The target is a thioredoxin-dependent peroxiredoxin from Verrucomicrobiota, an enzyme that reduces peroxides; the sequence may represent one domain of it. Its site combines charged loops with a hydrophobic patch where strands meet a helix, and the binder is a nanobody.

Target sequence: MKLKIGDRAPEFRATAISGKYGAGQEVKLSDFRGEHVILYFYPKDNTPGCTTQACDLRDAWEEVKGSAQIFGVSVDSTASHQKFIDKFRLPFPLLSDSDKTLMKSYGVWVKKNFLGKKYMGTERTTFIIDPKGRIAKIFRKVKPNEHIDLLRQSIGHENSCEEKSGPERKSKRDRVQKK

Starting nanobody: QVQLVESGGGLVQAGDSLRLSCAASGRTSGVAARAWFRQAPGKEREFVAAISSHFDDIYYADSVRGRFTISKDNAKNTVNLRMNSLKSEDTAIYYCAALLRRGNADIDNPKDLDYWGQGTQVTVSS

Modelled complex:
Amino acid sequence: MKLKIGDRAPEFRATAISGKYGAGQEVKLSDFRGEHVILYFYPKDNTPGCTTQACDLRDAWEEVKGSAQIFGVSVDSTASHQKFIDKFRLPFPLLSDSDKTLMKSYGVWVKKNFLGKKYMGTERTTFIIDPKGRIAKIFRKVKPNEHIDLLRQSIGHENSCEEKSGPERKSKRDRVQKK
Amino acid sequence: QVQLVESGGGLVQAGDSLRLSCAASGRTSGVAARAWFRQAPGKEREFVAAISSHFDDIYYADSVRGRFTISKDNAKNTVNLRMNSLKSEDTAIYYCAALLRRGNADIDNPKDLDYWGQGTQVTVSS
């Protein structure tokens, strides 16, 4: 079943490499209650599109790092992640999903077709998860060179003169109460 | 390292409106969310509303949903609470609070908030 805005984000446990996690530490989504989490799913380390996406995030890191816990997620091993991070000096952590548990629970391990050949692969997708662990935004079929602008638009501007009053985040119970 | 100062409290009649403001100063870059709590005499401090520093997510307690509106003004570094259709049970000291981006926190649990203002009294007479 495809996730929708407002759904509880699936729990996960995965090894995070680099950033504050160094050579590897296990993280759980539930560890991050009280803050936003961005999971960006990408197909494979050290490929042109995935490198563009990662380097654009690296180049904007000082701008965006204070807004959320941000993880890249792919099926690559922790060793592959370490090499990718070292090669491109990525300042943010990557999650290893070699058994595809995380991708399947988030519905991004999908059937693909290249030159008539069908195979399973990662749909490039970014989820923004709110402080209560609910899906706040979903960007599907992300083009690598557009990803950082999508994140910037989602984060907003701290020094805006405009008064901000966004829509209330709702749970299933809260939606019933609002009637 | 974060200082919060509430203003705008007072004595009003039932059915009236009132606007509270919370000014933040100090090292605010690590703040994930700002919130309003209230405490009536003899009662525990209870969650009222919250707004995230980024992504503009908003949360309300059931008792105030539809009557209160939380908003922020990033240029002034303030968070505001517009309270409409006030009732006598809204009488309380209203506190502004801030939650640091550190994880393992429930935004609506007062024990998890990192900084507090000194409070402003709101009294609603019948």

All structures and binding outcomes here come from computation, not measurement. Residues are numbered sequentially along each chain, not by an antibody scheme.

In the starting model, the nanobody's CDR2 loop lies against target His36, Ile128 and Ile155 and reaches the target's C-terminal tail. CDR3 follows the target from Asp31 to Glu35 and also meets Lys132. Each mutant is made from and compared with the reference, the best design so far, which is initially the starting nanobody.

## Mutant 1

Q: What do Y59F and A105N do to predicted affinity?

A: It is much lower, so the reference stays. Binder Tyr59 hydrogen-bonds to target Asp130, and phenylalanine lacks the hydroxyl for this. Binder Ala105 pairs its backbone with target Arg33 and Gly34. The mutant cannot be placed reliably on the target, so the missing hydroxyl is only a possible cause.

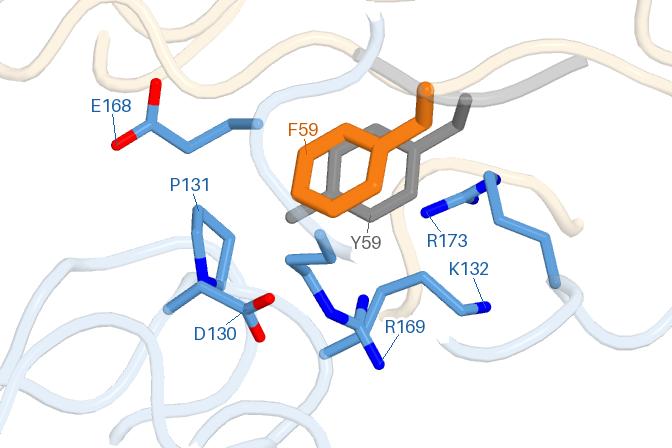
Y59F near target Asp130, Lys132 and Arg169, with the old side chain gray, the new one orange and target residues blue. Throughout, dashed lines are the polar contacts of just the one model drawn; the text goes by what most predictions agree on, which may be fewer bonds.

## Mutant 2

Q: How does the nanobody fare with F55I, D57N and D108F?

A: It is expected to be a far weaker binder, with no dependable bound structure. In the reference, binder Phe55 rests against target His36, Ile38, Ile128 and Ile155, while binder Asp57 and Asp108 form salt bridges with target Arg169 and Lys132, respectively. Removing the ring and both charges may undermine both loops.

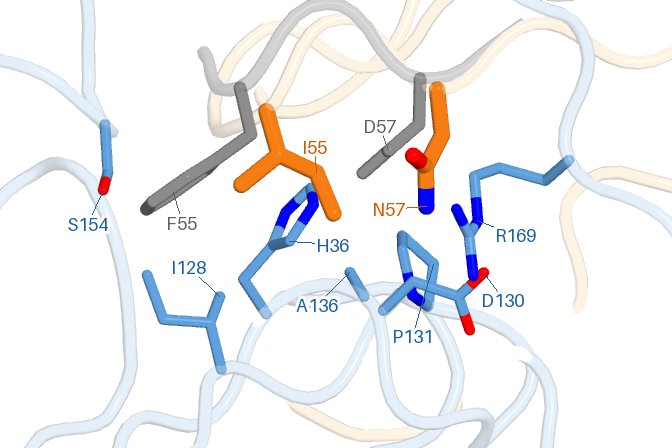
F55I and D57N overlaid on the reference pose, near target His36, Ile128 and Arg169.

## Mutant 3

Q: What is the effect of A105I, I107G and D108G?

A: The predicted effect is strongly negative, and the binding mode becomes uncertain. Binder Ile107 and Asp108 both engage target Lys132. Glycines offer neither packing nor charge and may loosen CDR3, while a branched residue at binder position 105 could disturb the backbone pairing.

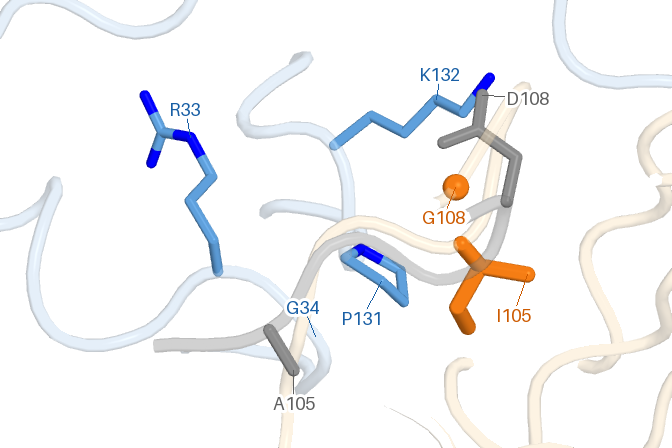
A105I and D108G overlaid on the reference pose, near target Arg33, Gly34 and Lys132.

## Mutant 4

Q: How do D56E, I58S and R102V change the prediction?

A: Predicted affinity is far lower. Binder Asp56 only grazes the target's tail, as binder Arg102 does target Glu35. Binder Ile58 lies against target Ser165, Gly166 and Glu168. With no trustworthy model of the new complex, these contacts do not explain the size of the loss.

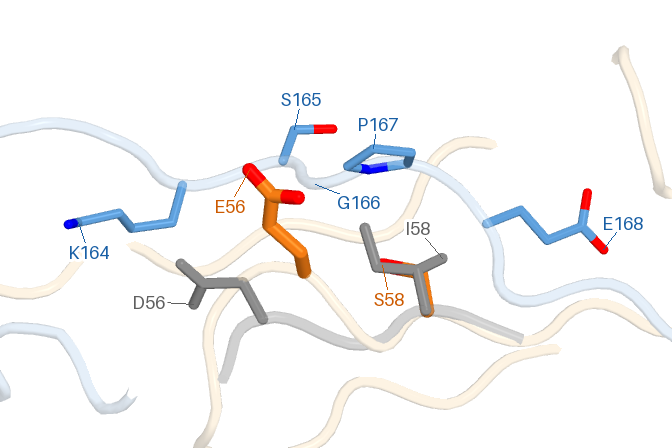
I58S and D56E overlaid on the reference pose, beside target Lys164 to Glu168.

## Mutant 5

Q: What follows from D56E, D57G and D108N?

A: A much weaker binder is expected, and its position is unresolved. Binder Asp57 hydrogen-bonds to target His36, which glycine has no side chain to do. Neutralizing binder positions 57 and 108 also rules out their salt bridges, a plausible part of the cost.

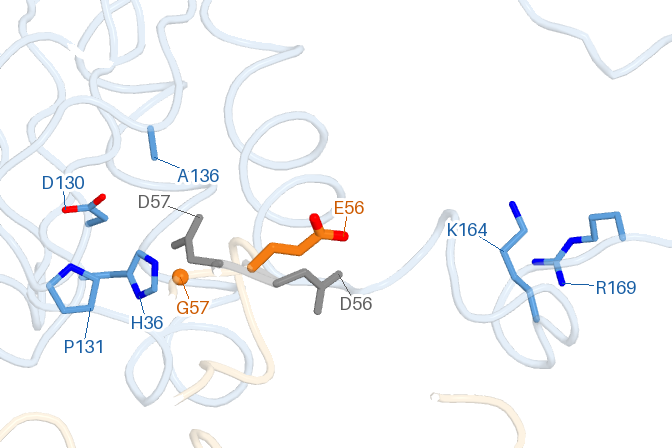
D57G and D56E near target His36, Asp130, Lys164 and Arg169.

## Mutant 6

Q: How does the nanobody fare with H54Y and I58T?

A: Predicted affinity is higher, and this mutant becomes the reference. Binder His54 touches target Ser67 and Ile155 and hydrogen-bonds to Glu158, whereas the new tyrosine lies against target Gly66 and Ser67. Binder Thr58 gives up isoleucine's tail contacts. The nanobody shifts, bringing its Arg101 against target Ala68. The gain may come from this reseating, but neither edit can be credited alone.

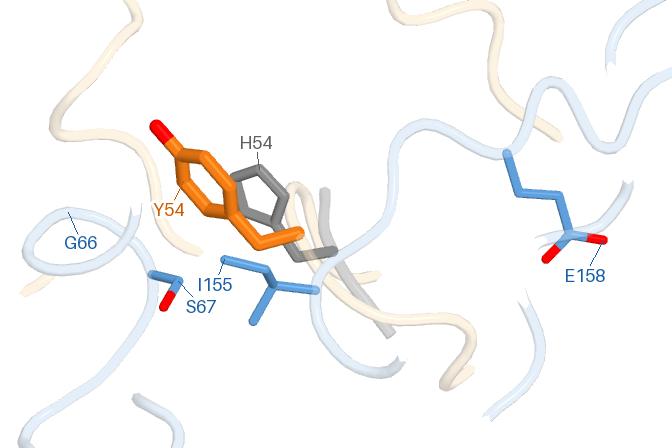
H54Y near target Gly66, Ser67, Ile155 and Glu158.

## Mutant 7

Q: What do S52G, L99A and R101Y do together?

A: Their predicted effect is strongly negative, leaving no clear binding mode. Binder Arg101 forms a salt bridge with target Glu35 and hydrogen-bonds to the backbone of target Lys65 and Gly66, a role neutral tyrosine is unlikely to fill. Shortening binder Leu99 may also cost its contact with target Gly34. Binder Ser52 makes only glancing contact.

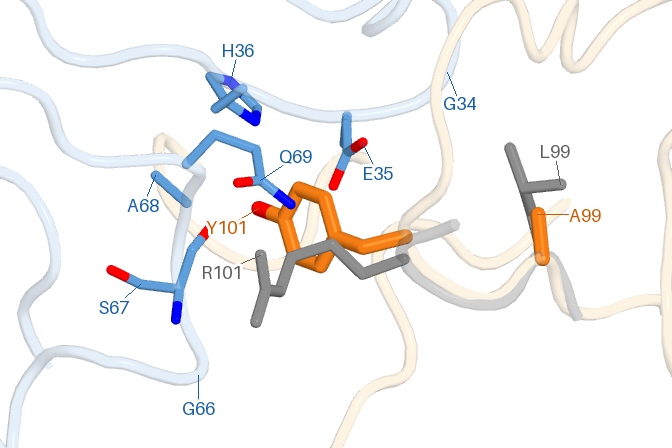
R101Y and L99A overlaid on the reference pose, near target Gly34, Glu35 and Gly66.

## Mutant 8

Q: Where do Y54F, A105S and I107L leave predicted affinity?

A: It is much lower. The edits are chemically mild: binder position 54 loses a hydroxyl near target Gly66 and Ser67, position 105 gains one near target Arg33, and position 107 changes its branching near target Lys132. No reliable complex emerges, and the old contacts offer no clear explanation.

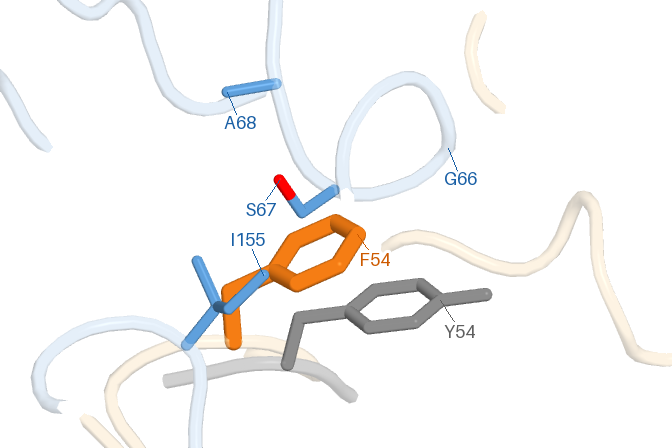
Y54F overlaid on the reference pose, near target Gly66, Ser67 and Ile155.

## Mutant 9

Q: What is expected of R101T with D108A?

A: This mutant is expected to be a far weaker binder, and its placement is uncertain. The edits remove the charges that pair CDR3 with target Glu35 and Lys132. Short, neutral side chains cannot form those salt bridges, which suggests that at least one of them matters.

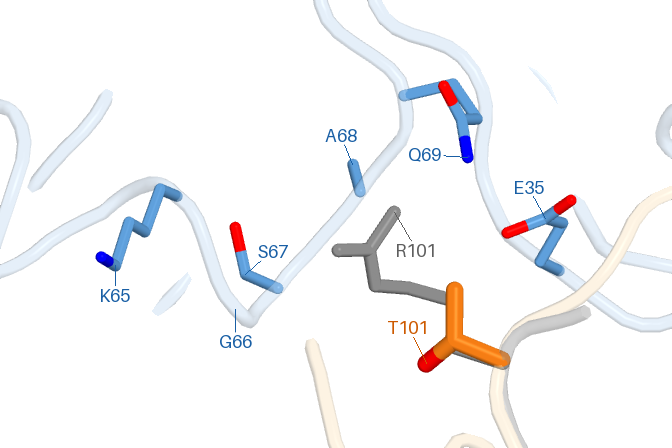
R101T overlaid on the reference pose, near target Glu35, Lys65 and Gly66.

## Mutant 10

Q: How do R101P and N104V change the prediction?

A: Predicted affinity is far lower, with no well-defined complex. Proline lacks arginine's charge and reach toward target Glu35. Binder Asn104 makes backbone hydrogen bonds with target Asp31 and Arg33, and because proline and valine both restrict backbone shape, they may pull this stretch out of alignment.

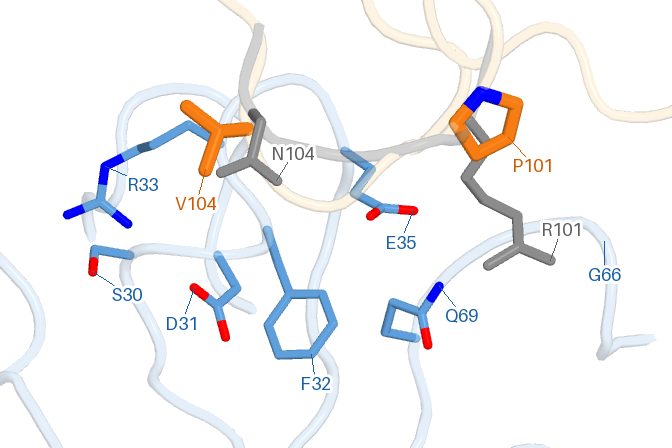
R101P and N104V overlaid on the reference pose, near target Asp31, Arg33 and Glu35.

## Mutant 11

Q: What follows from D57F, Y59F and G103Y?

A: A large negative effect is predicted, and the new contacts cannot be read reliably. Phenylalanines cannot reproduce the hydrogen bonds from binder Asp57 and Tyr59 to target His36 and Asp130. Binder Gly103 bonds through its backbone to target Glu35, in a geometry that may not tolerate a ring.

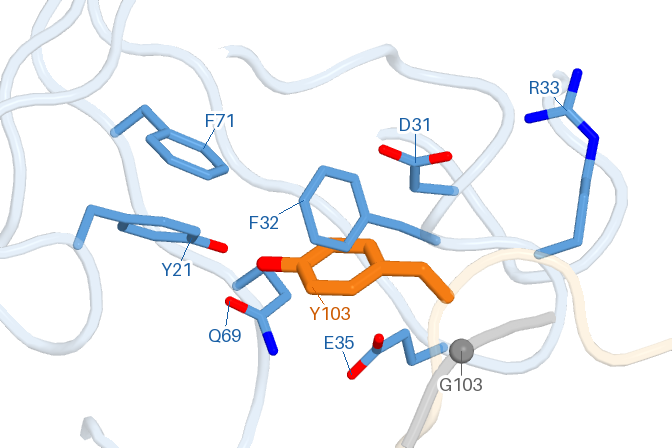
G103Y overlaid on the reference pose, near target Tyr21, Phe32 and Glu35.

## Mutant 12

Q: How does the nanobody fare with F55W and D57S?

A: It is expected to be a much weaker binder, with no settled orientation. Tryptophan may be too large for the space binder Phe55 occupies among target His36, Ile128 and Ile155. Serine may be too short to keep binder Asp57's hydrogen bond to target His36.

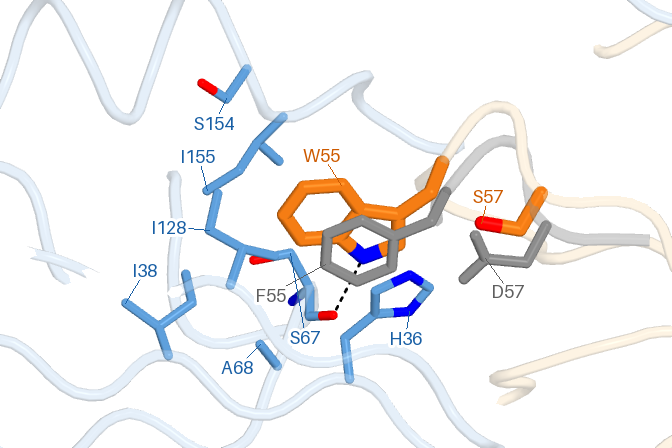
F55W and D57S near target His36, Ile38, Ile128 and Ile155.

## Mutant 13

Q: What do D57N and G103R do to predicted affinity?

A: It is far lower, and the bound structure is uncertain. Asparagine removes a negative charge close to target Asp130, which might seem helpful, but it could also alter the bond to target His36. Arginine, like tyrosine before it, may crowd binder position 103 where it approaches target Glu35.

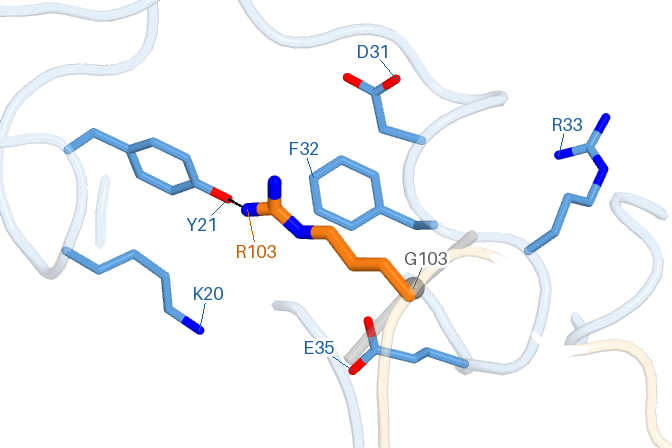
G103R near target Lys20, Tyr21 and Glu35.

## Mutant 14

Q: What is the effect of S52W with A105N?

A: The predicted effect is strongly negative. Binder Trp52 presses against target His36 and Pro131, which serine only brushes, and binder Asn105 keeps the backbone bonds to target Arg33 and Gly34. Binder Phe55 even gains a backbone bond to target Ile155. However, binder Leu99 and Arg101 lose their packing against target Gly34 and Glu35, suggesting that the added bulk unseats part of CDR3.

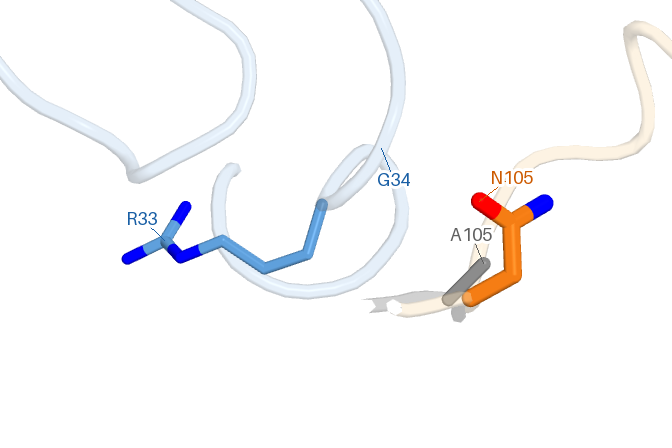
A105N beside target Arg33 and Gly34.

## Mutant 15

Q: What is expected of A32T with I107W?

A: A far weaker binder is expected, without a dependable placement. Binder Ala32, in CDR1, only skims target Gly34, as binder Ile107 does target Lys132. There is little contact to lose, so the larger side chains may simply lack room.

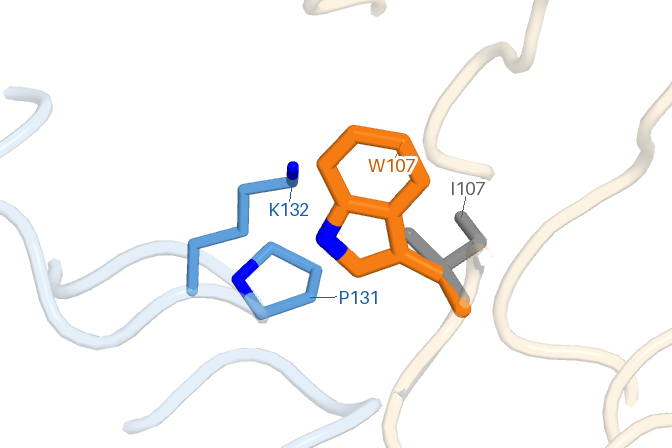
I107W overlaid on the reference pose, beside target Pro131 and Lys132.

## Mutant 16

Q: How do S52W and F55S change the prediction?

A: Predicted affinity is much lower, and no convincing complex forms in the model. Small, polar serine probably cannot cover target Ile128 and Ile155 as binder Phe55 does. Tryptophan at binder position 52, near target His36 and Pro131, also appears in mutant 14 and may share the blame.

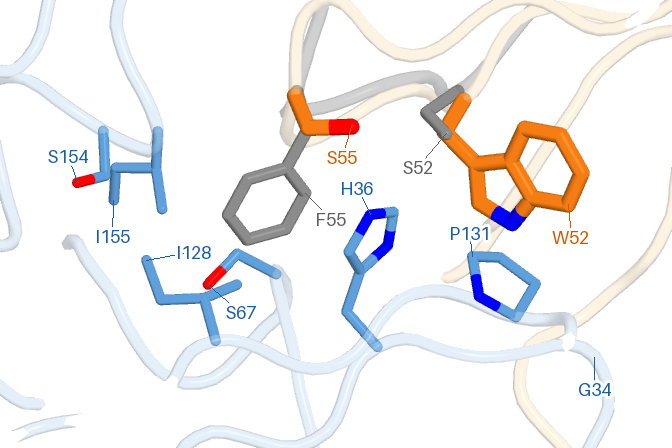
F55S and S52W overlaid on the reference pose, near target His36, Ile128, Pro131 and Ile155.

## Mutant 17

Q: What do Y54H, D56S and I107L do together?

A: Their predicted effect is positive, and this mutant becomes the reference. Restored binder His54 touches target Ser67 and Glu158, with a backbone hydrogen bond to the latter. Binder Leu107 makes a hydrophobic contact with target Pro131, where isoleucine only grazes Lys132. Binder position 56 has no lasting contact before or after. The nanobody shifts, so its Asp57 no longer sits close to the like-charged target Asp130, and its Arg101 leaves target Ala68. New packing and reduced repulsion may both help, although mutant 8 shows that I107L does not guarantee a gain.

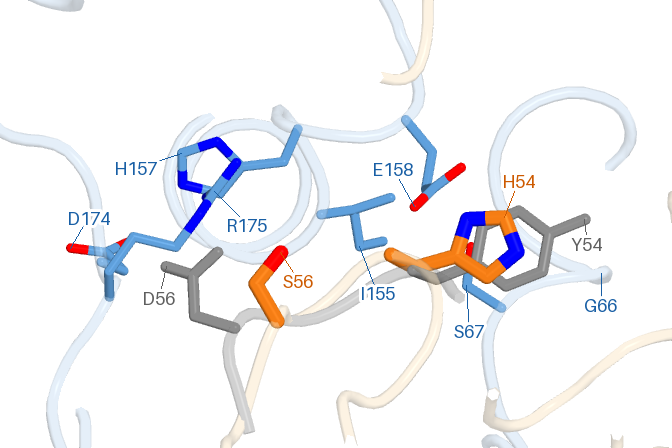
Y54H and D56S with target Ser67, Ile155, His157 and Glu158.

## What the target wants

Mutant 17 is the best design overall, with higher predicted affinity than the starting nanobody and a confidently modelled interface. It carries D56S, I58T and I107L, with position 54 back to histidine.

Final nanobody: QVQLVESGGGLVQAGDSLRLSCAASGRTSGVAARAWFRQAPGKEREFVAAISSHFSDTYYADSVRGRFTISKDNAKNTVNLRMNSLKSEDTAIYYCAALLRRGNADLDNPKDLDYWGQGTQVTVSS

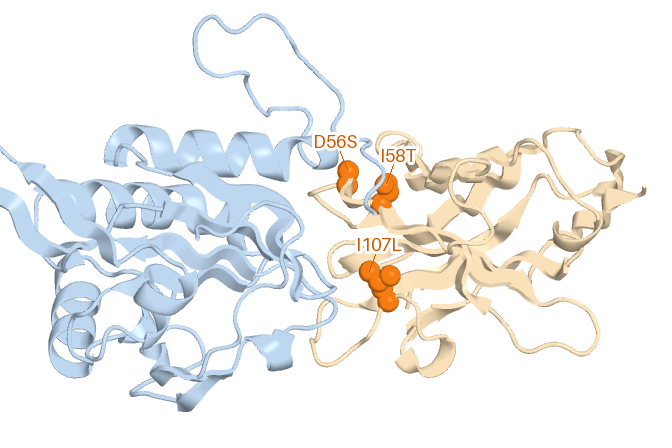
The whole final complex, with the target pale blue, the binder pale orange and the side chains changed by D56S, I58T and I107L as orange spheres.

Every mutant combines edits, so preferences at single positions are inferences. In CDR2, the predictions favor phenylalanine at binder position 55, against target His36, Ile128 and Ile155. Around it they favor hydrogen-bonding residues: binder Asp57 for target His36, binder Tyr59 for target Asp130 and, in the best design, binder His54 beside target Glu158. Small polar residues suit binder positions 56 and 58 in that design, and the original contacts with the target's tail appear dispensable.

In CDR3, the predictions favor complementary charges, with binder Arg101 facing target Glu35 and binder Asp108 facing target Lys132. Between them, binder Gly103, Asn104 and Ala105 form a compact stretch whose backbone bonds to the target from Asp31 to Glu35. Leucines at binder positions 99 and 107 supply modest packing against target Gly34 and Pro131.

The predictions disfavor combinations that resize binder Phe55, strip the polar groups from positions 57 and 59, neutralize positions 101 or 108, or add bulk at positions 52, 103, 105 or 107. They favor keeping the central contacts intact while adjusting the residues at their edges.